The target, a Roadblock/LAMTOR2 domain-containing protein: MKITLVTDGGLAATVLADLPPQVLDTDTLPDGAAAEMHRLVSAAARSVAEGTEEPSSLARDAMSYSITVEEGGHASVLVQSDTTMSAEFAALLRRLRQHTARQ

The starting design, an 82-residue minibinder: SIPVKEFMRFVFEGMGVPEEERAEMFREIRDYIRDHNLATPEHKKEIKKLLRDAIADLKAAKPTRPISIENLEETLRIVEAA

The site on the target has a hydrophobic patch formed by Leu11, Ala12, Val15, Leu16, Leu19 and Met63, which the binder's first helix covers. A target helix bearing Arg97, Gln98 and Ala101 meets the binder's first and second helices, while target loops containing Asp61 and Asp82 meet its third helix and the loop after it. All structures and binding effects described here are computed, not measured. Each variant is made from the template, the best design so far, and is compared with it.

How does the starting design respond to F10M, Y32S and A54L together?

Result: The modelled interaction gets much weaker. In the template, binder Phe10 lies against target Arg97 and Ala101, binder Tyr32 also meets Ala101, and binder Ala54 touches target Leu11. The variant cannot be placed reliably on the target, so its contacts are unknown. Losing two aromatic rings or crowding Leu11 could each be responsible.

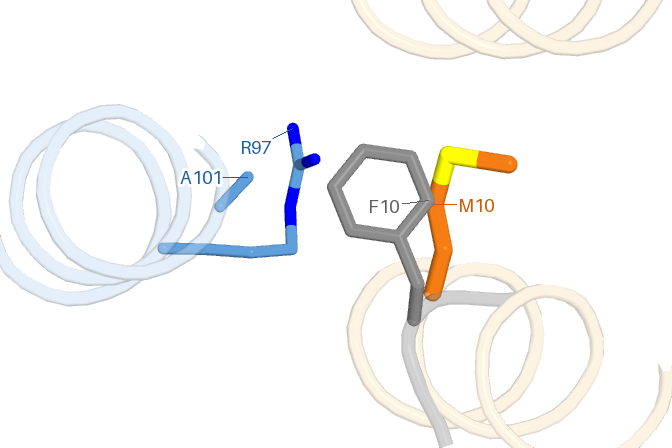
F10M beside target Arg97 and Ala101, with the old side chain in gray, the new one in orange and the target's residues in blue. Here and below, any dashes link polar atoms that lie close in one sampled model; only those that persist from model to model count as bonds in the text.

What does F12V, in the first helix, do on its own?

Result: It strengthens the modelled interaction, and this variant becomes the template. Binder Phe12 spans target Leu11, Ala12, Val15, Leu16 and Met63, whereas valine reaches only Leu11, Ala12 and Val15. The backbone hydrogen bond from position 12 to target Tyr65 gives way to bonds from binder Glu13 and Gly16. The smaller side chain may let the helix settle differently while still covering part of the hydrophobic patch.

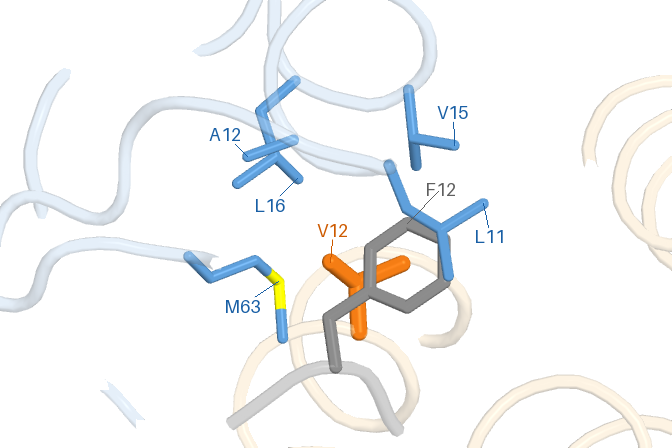
F12V among target Leu11, Ala12, Val15, Leu16 and Met63.

What follows from P63T, in the loop after the third helix?

Result: The modelled interaction gets stronger, so Thr63 joins Val12 in the template. The proline rests against target Asp61, while the threonine hydrogen-bonds to the backbone of target Arg60. Proline has no hydrogen-bond donor, so threonine plausibly suits the exposed backbone of this target loop better.

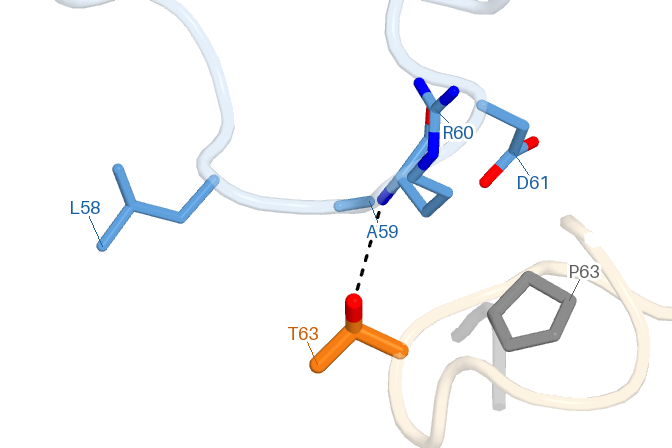
P63T next to target Leu58, Ala59, Arg60 and Asp61.

How does a variant combining F10Y, Y32N and D57N compare?

Result: Its modelled interaction is far weaker, and the template stays. Binder Tyr10 keeps the contacts of the phenylalanine, but Asn32 only grazes target Ala101, where Tyr32 was packed. In the binder's third helix, Asn57 lacks the charge that gave Asp57 a salt bridge with target Arg60. Either loss could matter, and a cost from the new hydroxyl at position 10 cannot be excluded.

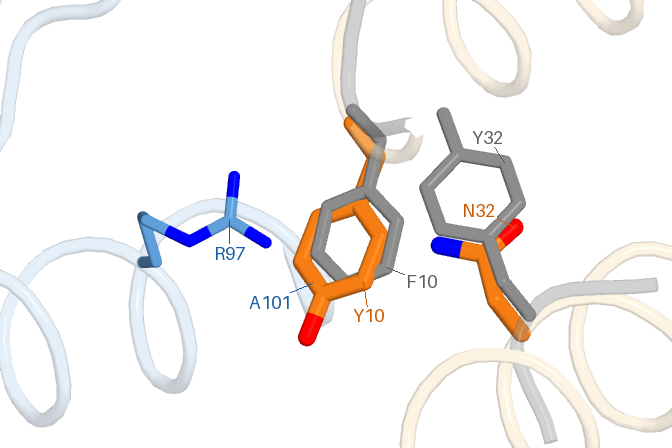
F10Y and Y32N with target Arg97 and Ala101.

What if F10Y is paired with E13V?

Result: The pair weakens the modelled interaction and is not kept. Binder Tyr10 again makes the same contacts as Phe10. Binder Val13 still lies against target Thr7 and Arg97, but it cannot form the glutamate's hydrogen bond to target Gln22 or its salt bridge with Arg97. This suggests that the spot suits a polar side chain, though neither mutation is tested alone.

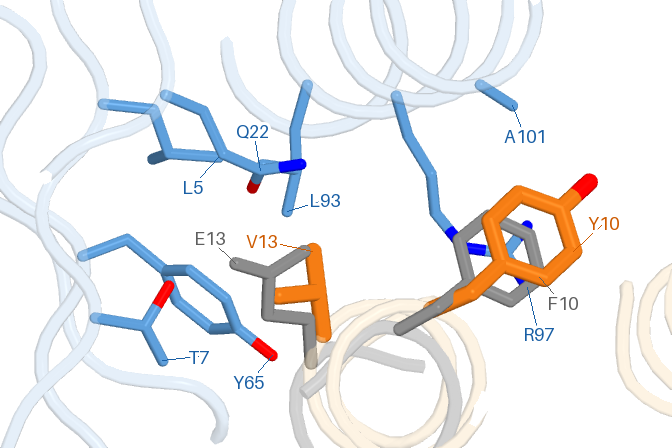
E13V and F10Y near target Thr7, Gln22, Tyr65, Arg97 and Ala101.

What is the effect of E13Q alone?

Result: The modelled interaction becomes much weaker, so the template retains Glu13. Glutamine is similar in size and hydrogen-bonds to target Thr7 and Gln22, but being neutral, it forms no salt bridge with target Arg97. Farther away, binder Leu58 and Ala61 lose touch with target Arg60, and binder Ser68 with target Asp61. In this template, the cost may come from the missing charge, the looser hold on that loop, or both.

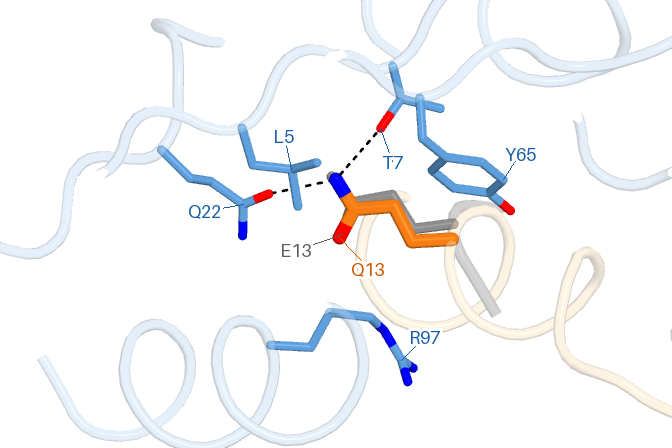
E13Q with target Leu5, Thr7, Gln22, Tyr65 and Arg97.

How do K5R, F10M and T64A fare as a group?

Result: They leave the modelled interaction far weaker and are dropped. In the template, binder Lys5 forms a salt bridge with target Asp18 and leans on Leu19, while binder Thr64 only brushes target Arg60 and Asp61. No dependable arrangement of the complex emerges for the variant. Both variants containing F10M share this problem, which casts suspicion on losing the ring beside target Arg97, but each carries other mutations too.

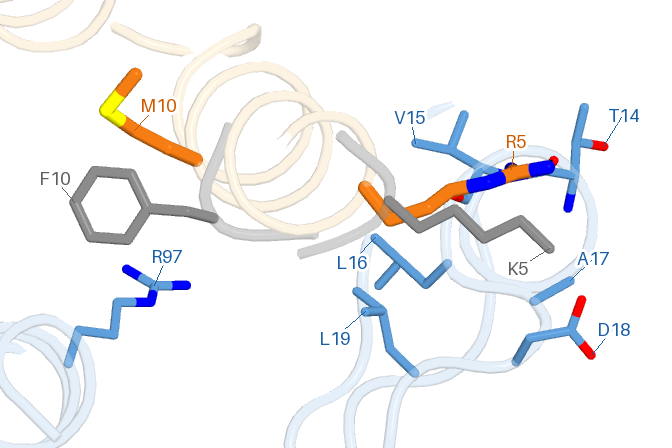
K5R and F10M with target residues including Val15, Asp18, Leu19 and Arg97.

What happens with V12F, E13D and A39G?

Result: A much weaker modelled interaction follows, and the template is unchanged. Binder Phe12 here touches target Ala12 and Val15, where the valine met Leu11, Ala12 and Met63. Binder Asp13 hydrogen-bonds to target Thr7 and Gln22 but makes no salt bridge with Arg97, perhaps because it is shorter than glutamate. Binder Gly16 also loses its backbone bond to target Tyr65. Loop position 39 has no lasting target contact before or after, so any effect there is probably indirect.

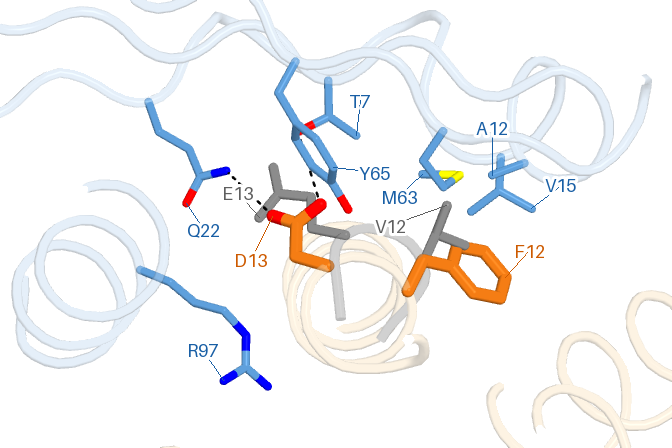
E13D and V12F near target Thr7, Ala12, Val15, Gln22 and Arg97.

Where do G16W, A54M and D57Y take the design?

Result: The modelled interaction weakens sharply, and none of them is carried forward. Binder Trp16 trades the glycine's backbone bond to target Tyr65 for packing against target Asp61, Met63 and Asp82. Binder Met54 reaches target Leu11 and Val15, and binder Tyr57 meets target Leu11 and Thr14. The salt bridges from binder positions 57 and 13 to target Arg60 and Arg97, respectively, disappear. The added bulk may displace polar pairings worth more than the new packing.

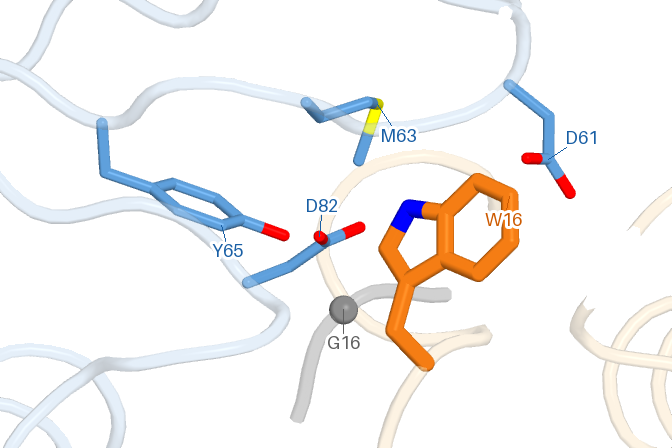
G16W beside target Asp61, Met63, Tyr65 and Asp82.

What comes of combining I2N, V12F and A61D?

Result: The modelled interaction grows stronger, and all three mutations enter the template. Binder position 2 has no persistent target contact as either residue. The restored Phe12 covers target Leu11, Val15 and Leu16, and binder Asp61 lies against target Arg60, as the alanine did. A negative charge near that arginine may help, although no salt bridge is seen. Since valine was favored at position 12 earlier, the ring either depends on its surroundings or is carried along by the other mutations.

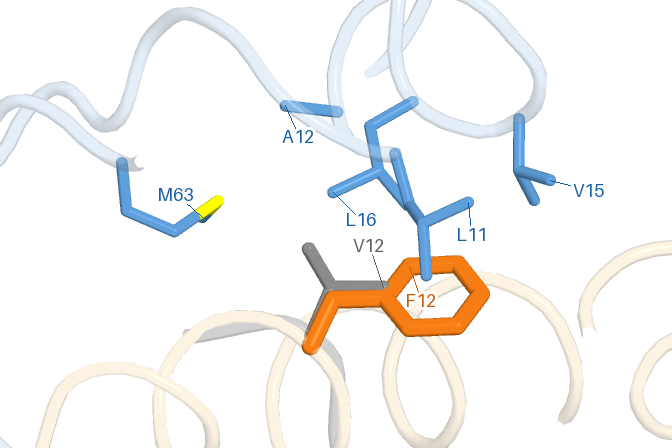
V12F among target Leu11, Ala12, Val15, Leu16 and Met63.

How does this template respond to E13Q together with I29V?

Result: The modelled interaction gets stronger, making this variant the template. Binder Gln13 keeps the hydrogen bonds to target Thr7 and Gln22 and gives up the salt bridge with Arg97, but binder Glu28 now forms one with that arginine. Position 29, in the second helix, makes no stable target contact either way. The replacement bridge may explain why glutamine is tolerated here after proving costly alone. Whether I29V or the mutations adopted in between make the difference is unresolved.

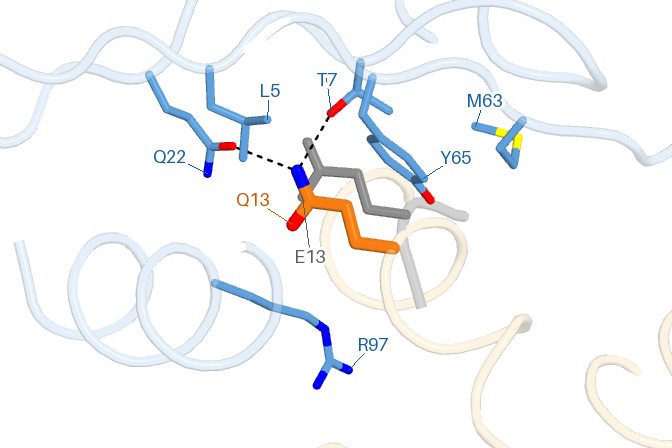
E13Q with target Thr7, Gln22, Met63, Tyr65 and Arg97.

What do F12Y and D61L do together?

Result: They make the modelled interaction weaker and are set aside. Binder Tyr12 stays on the hydrophobic patch, gaining target Ala12 and Met63 but losing Val15. Binder Leu61 touches target Asp61 instead of Arg60, and binder Asp57 loses its salt bridge with that arginine. Removing an acid near Arg60 and bringing a hydroxyl to a nonpolar surface are both plausible costs.

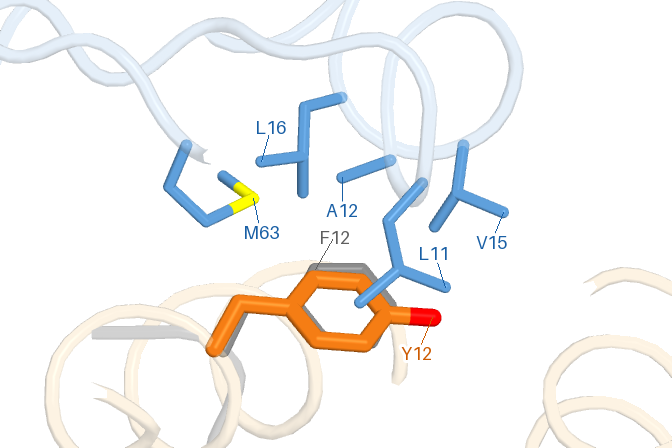
F12Y against target Leu11, Ala12, Val15, Leu16 and Met63.

What is the outcome of R9V, in the first helix?

Result: The modelled interaction is much weaker, so Arg9 stays. This long binder side chain runs across target Thr7, Leu16, Leu19 and Gln22 and hydrogen-bonds to the backbone of Pro20. Valine keeps only the contact with Leu19. Arginine appears to supply both reach and a polar tip, and new bonds from binder Gln13 to target Tyr65 and Arg97 do not make up for its removal.

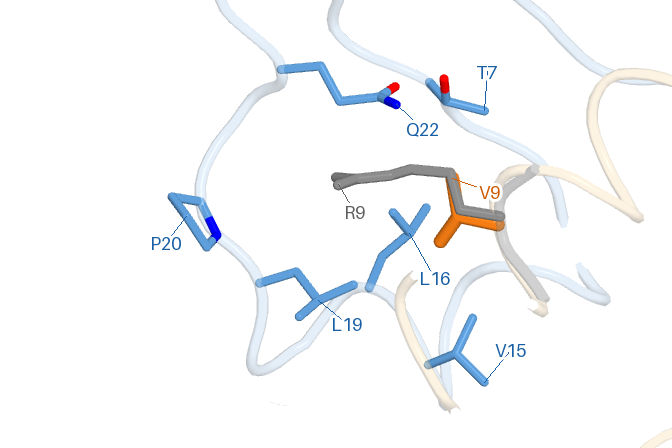
R9V near target Thr7, Leu16, Leu19, Pro20 and Gln22.

How does a variant with R9A, T63V and R65N compare?

Result: This set greatly weakens the modelled interaction and is not adopted. Binder Ala9 reaches only target Leu19. Binder Val63, lacking threonine's hydroxyl, loses the hydrogen bond to the backbone of target Arg60. Binder Asn65 keeps a backbone bond to target Asp61 but forfeits the arginine's salt bridges with target Asp61 and Asp82. Given R9V, shortening position 9 could be enough, so the share of the loop mutations is uncertain.

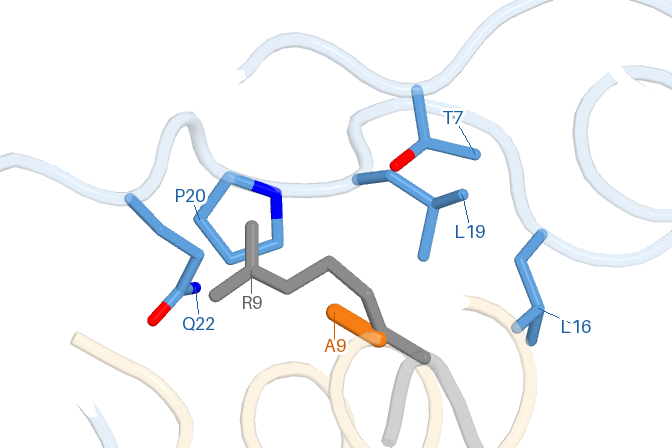
R9A with target Thr7, Leu16, Leu19, Pro20 and Gln22.

What does the binder mutation D61G do by itself?

Result: The modelled interaction gets weaker, and the template keeps its aspartate. Binder Asp61 rests on target Arg60, whereas glycine holds no consistent contact, and nearby binder Thr63 slips off target Ala59. A side chain seems useful here, though its charge, its packing and its restraint on loop flexibility cannot be told apart.

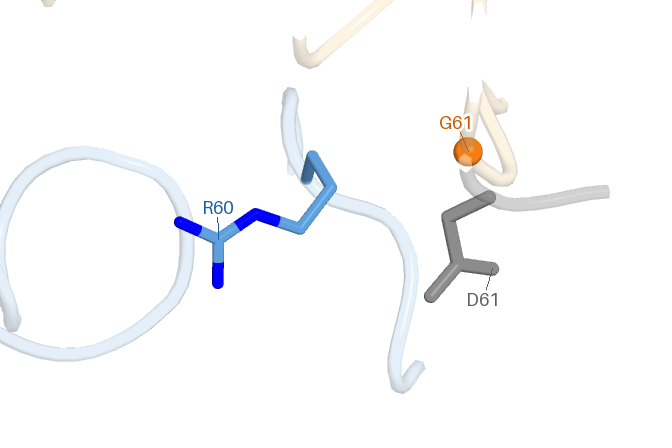
D61G beside target Arg60.

What about G14Q, near the end of the first helix?

Result: The modelled interaction is essentially unchanged, and Gly14 remains in the template. Glycine scarcely reaches target Arg97, while glutamine lies against it and hydrogen-bonds to it. However, binder Phe10 loses its backbone bond to that arginine, and binder Glu21 loses a salt bridge with target Arg94. The gains and losses may simply cancel.

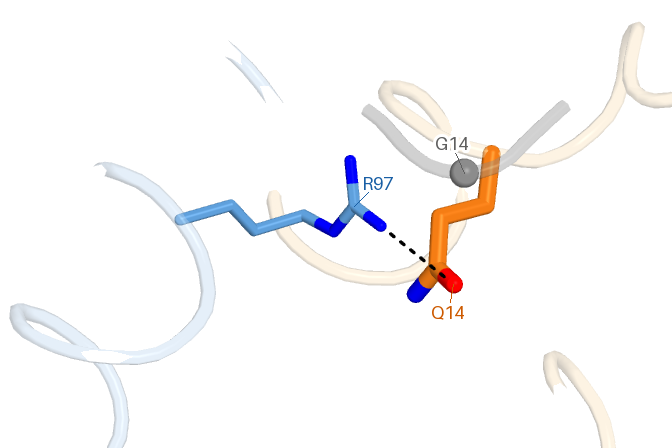
G14Q beside target Arg97.

How does the loop mutation T64I fare?

Result: It makes the modelled interaction far weaker, so Thr64 is retained. Threonine touches target Asp61, and isoleucine touches Arg60 as well. Yet binder Thr63 loses its hydrogen bond to the Arg60 backbone, and binder Glu28 its salt bridge with target Arg97. The larger, nonpolar side chain may shift the loop and with it the seating of the binder.

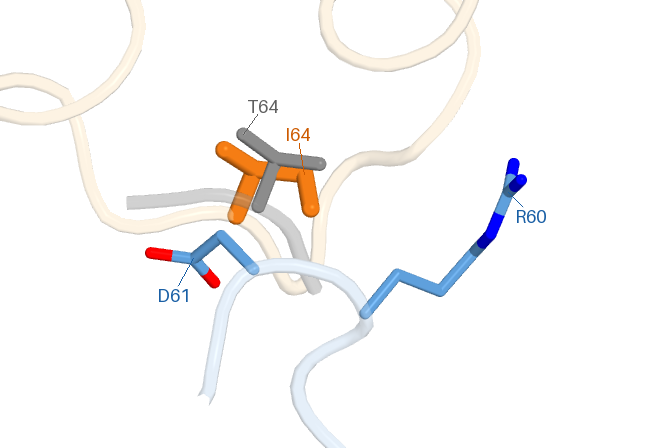
T64I next to target Arg60 and Asp61.

The best design overall carries I2N, E13Q, I29V, A61D and P63T, with position 12 back at phenylalanine. Its interface is predicted with confidence, and its modelled interaction is much stronger than that of the starting design.

Its sequence: SNPVKEFMRFVFQGMGVPEEERAEMFREVRDYIRDHNLATPEHKKEIKKLLRDAIADLKADKTTRPISIENLEETLRIVEAA

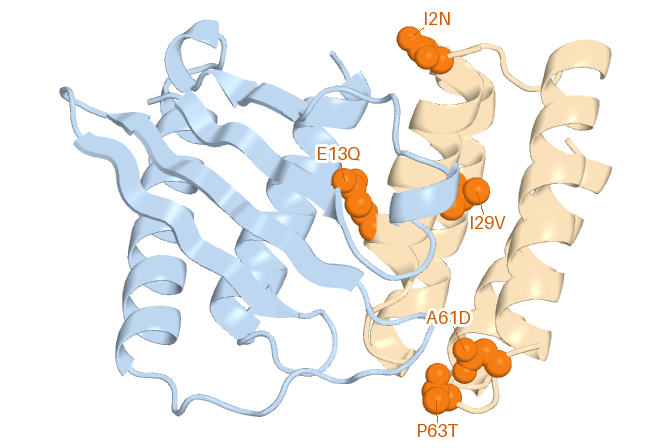
The whole final complex, with the target in pale blue, the binder in pale orange and the side chains that differ from the start as orange spheres.

Against this target, the predictions favor a first helix with a long, hydrogen-bonding arginine at position 9 and a nonpolar residue at 12, valine or phenylalanine depending on context, over the patch around target Leu11. Position 13 appears to need a polar side chain that reaches target Gln22: glutamate, or glutamine in a setting where binder Glu28 pairs with target Arg97. Binder Phe10 and Tyr32 provide aromatic packing at target Ala101, and binder Lys5 pairs with target Asp18, although none of these is tested alone.

At the target loop containing Arg60 and Asp61, the predictions favor polar, complementary binder residues: aspartates at 57 and 61 near the arginine, threonines at 63 and 64, and Arg65 facing the target's acids. Single mutations support the choices at 61, 63 and 64. The changes to avoid are shortening Arg9, leaving target Arg97 without an acidic partner, and placing glycine at 61 or isoleucine at 64. More broadly, added bulk is disfavored in these models when it comes at the expense of existing hydrogen bonds and salt bridges.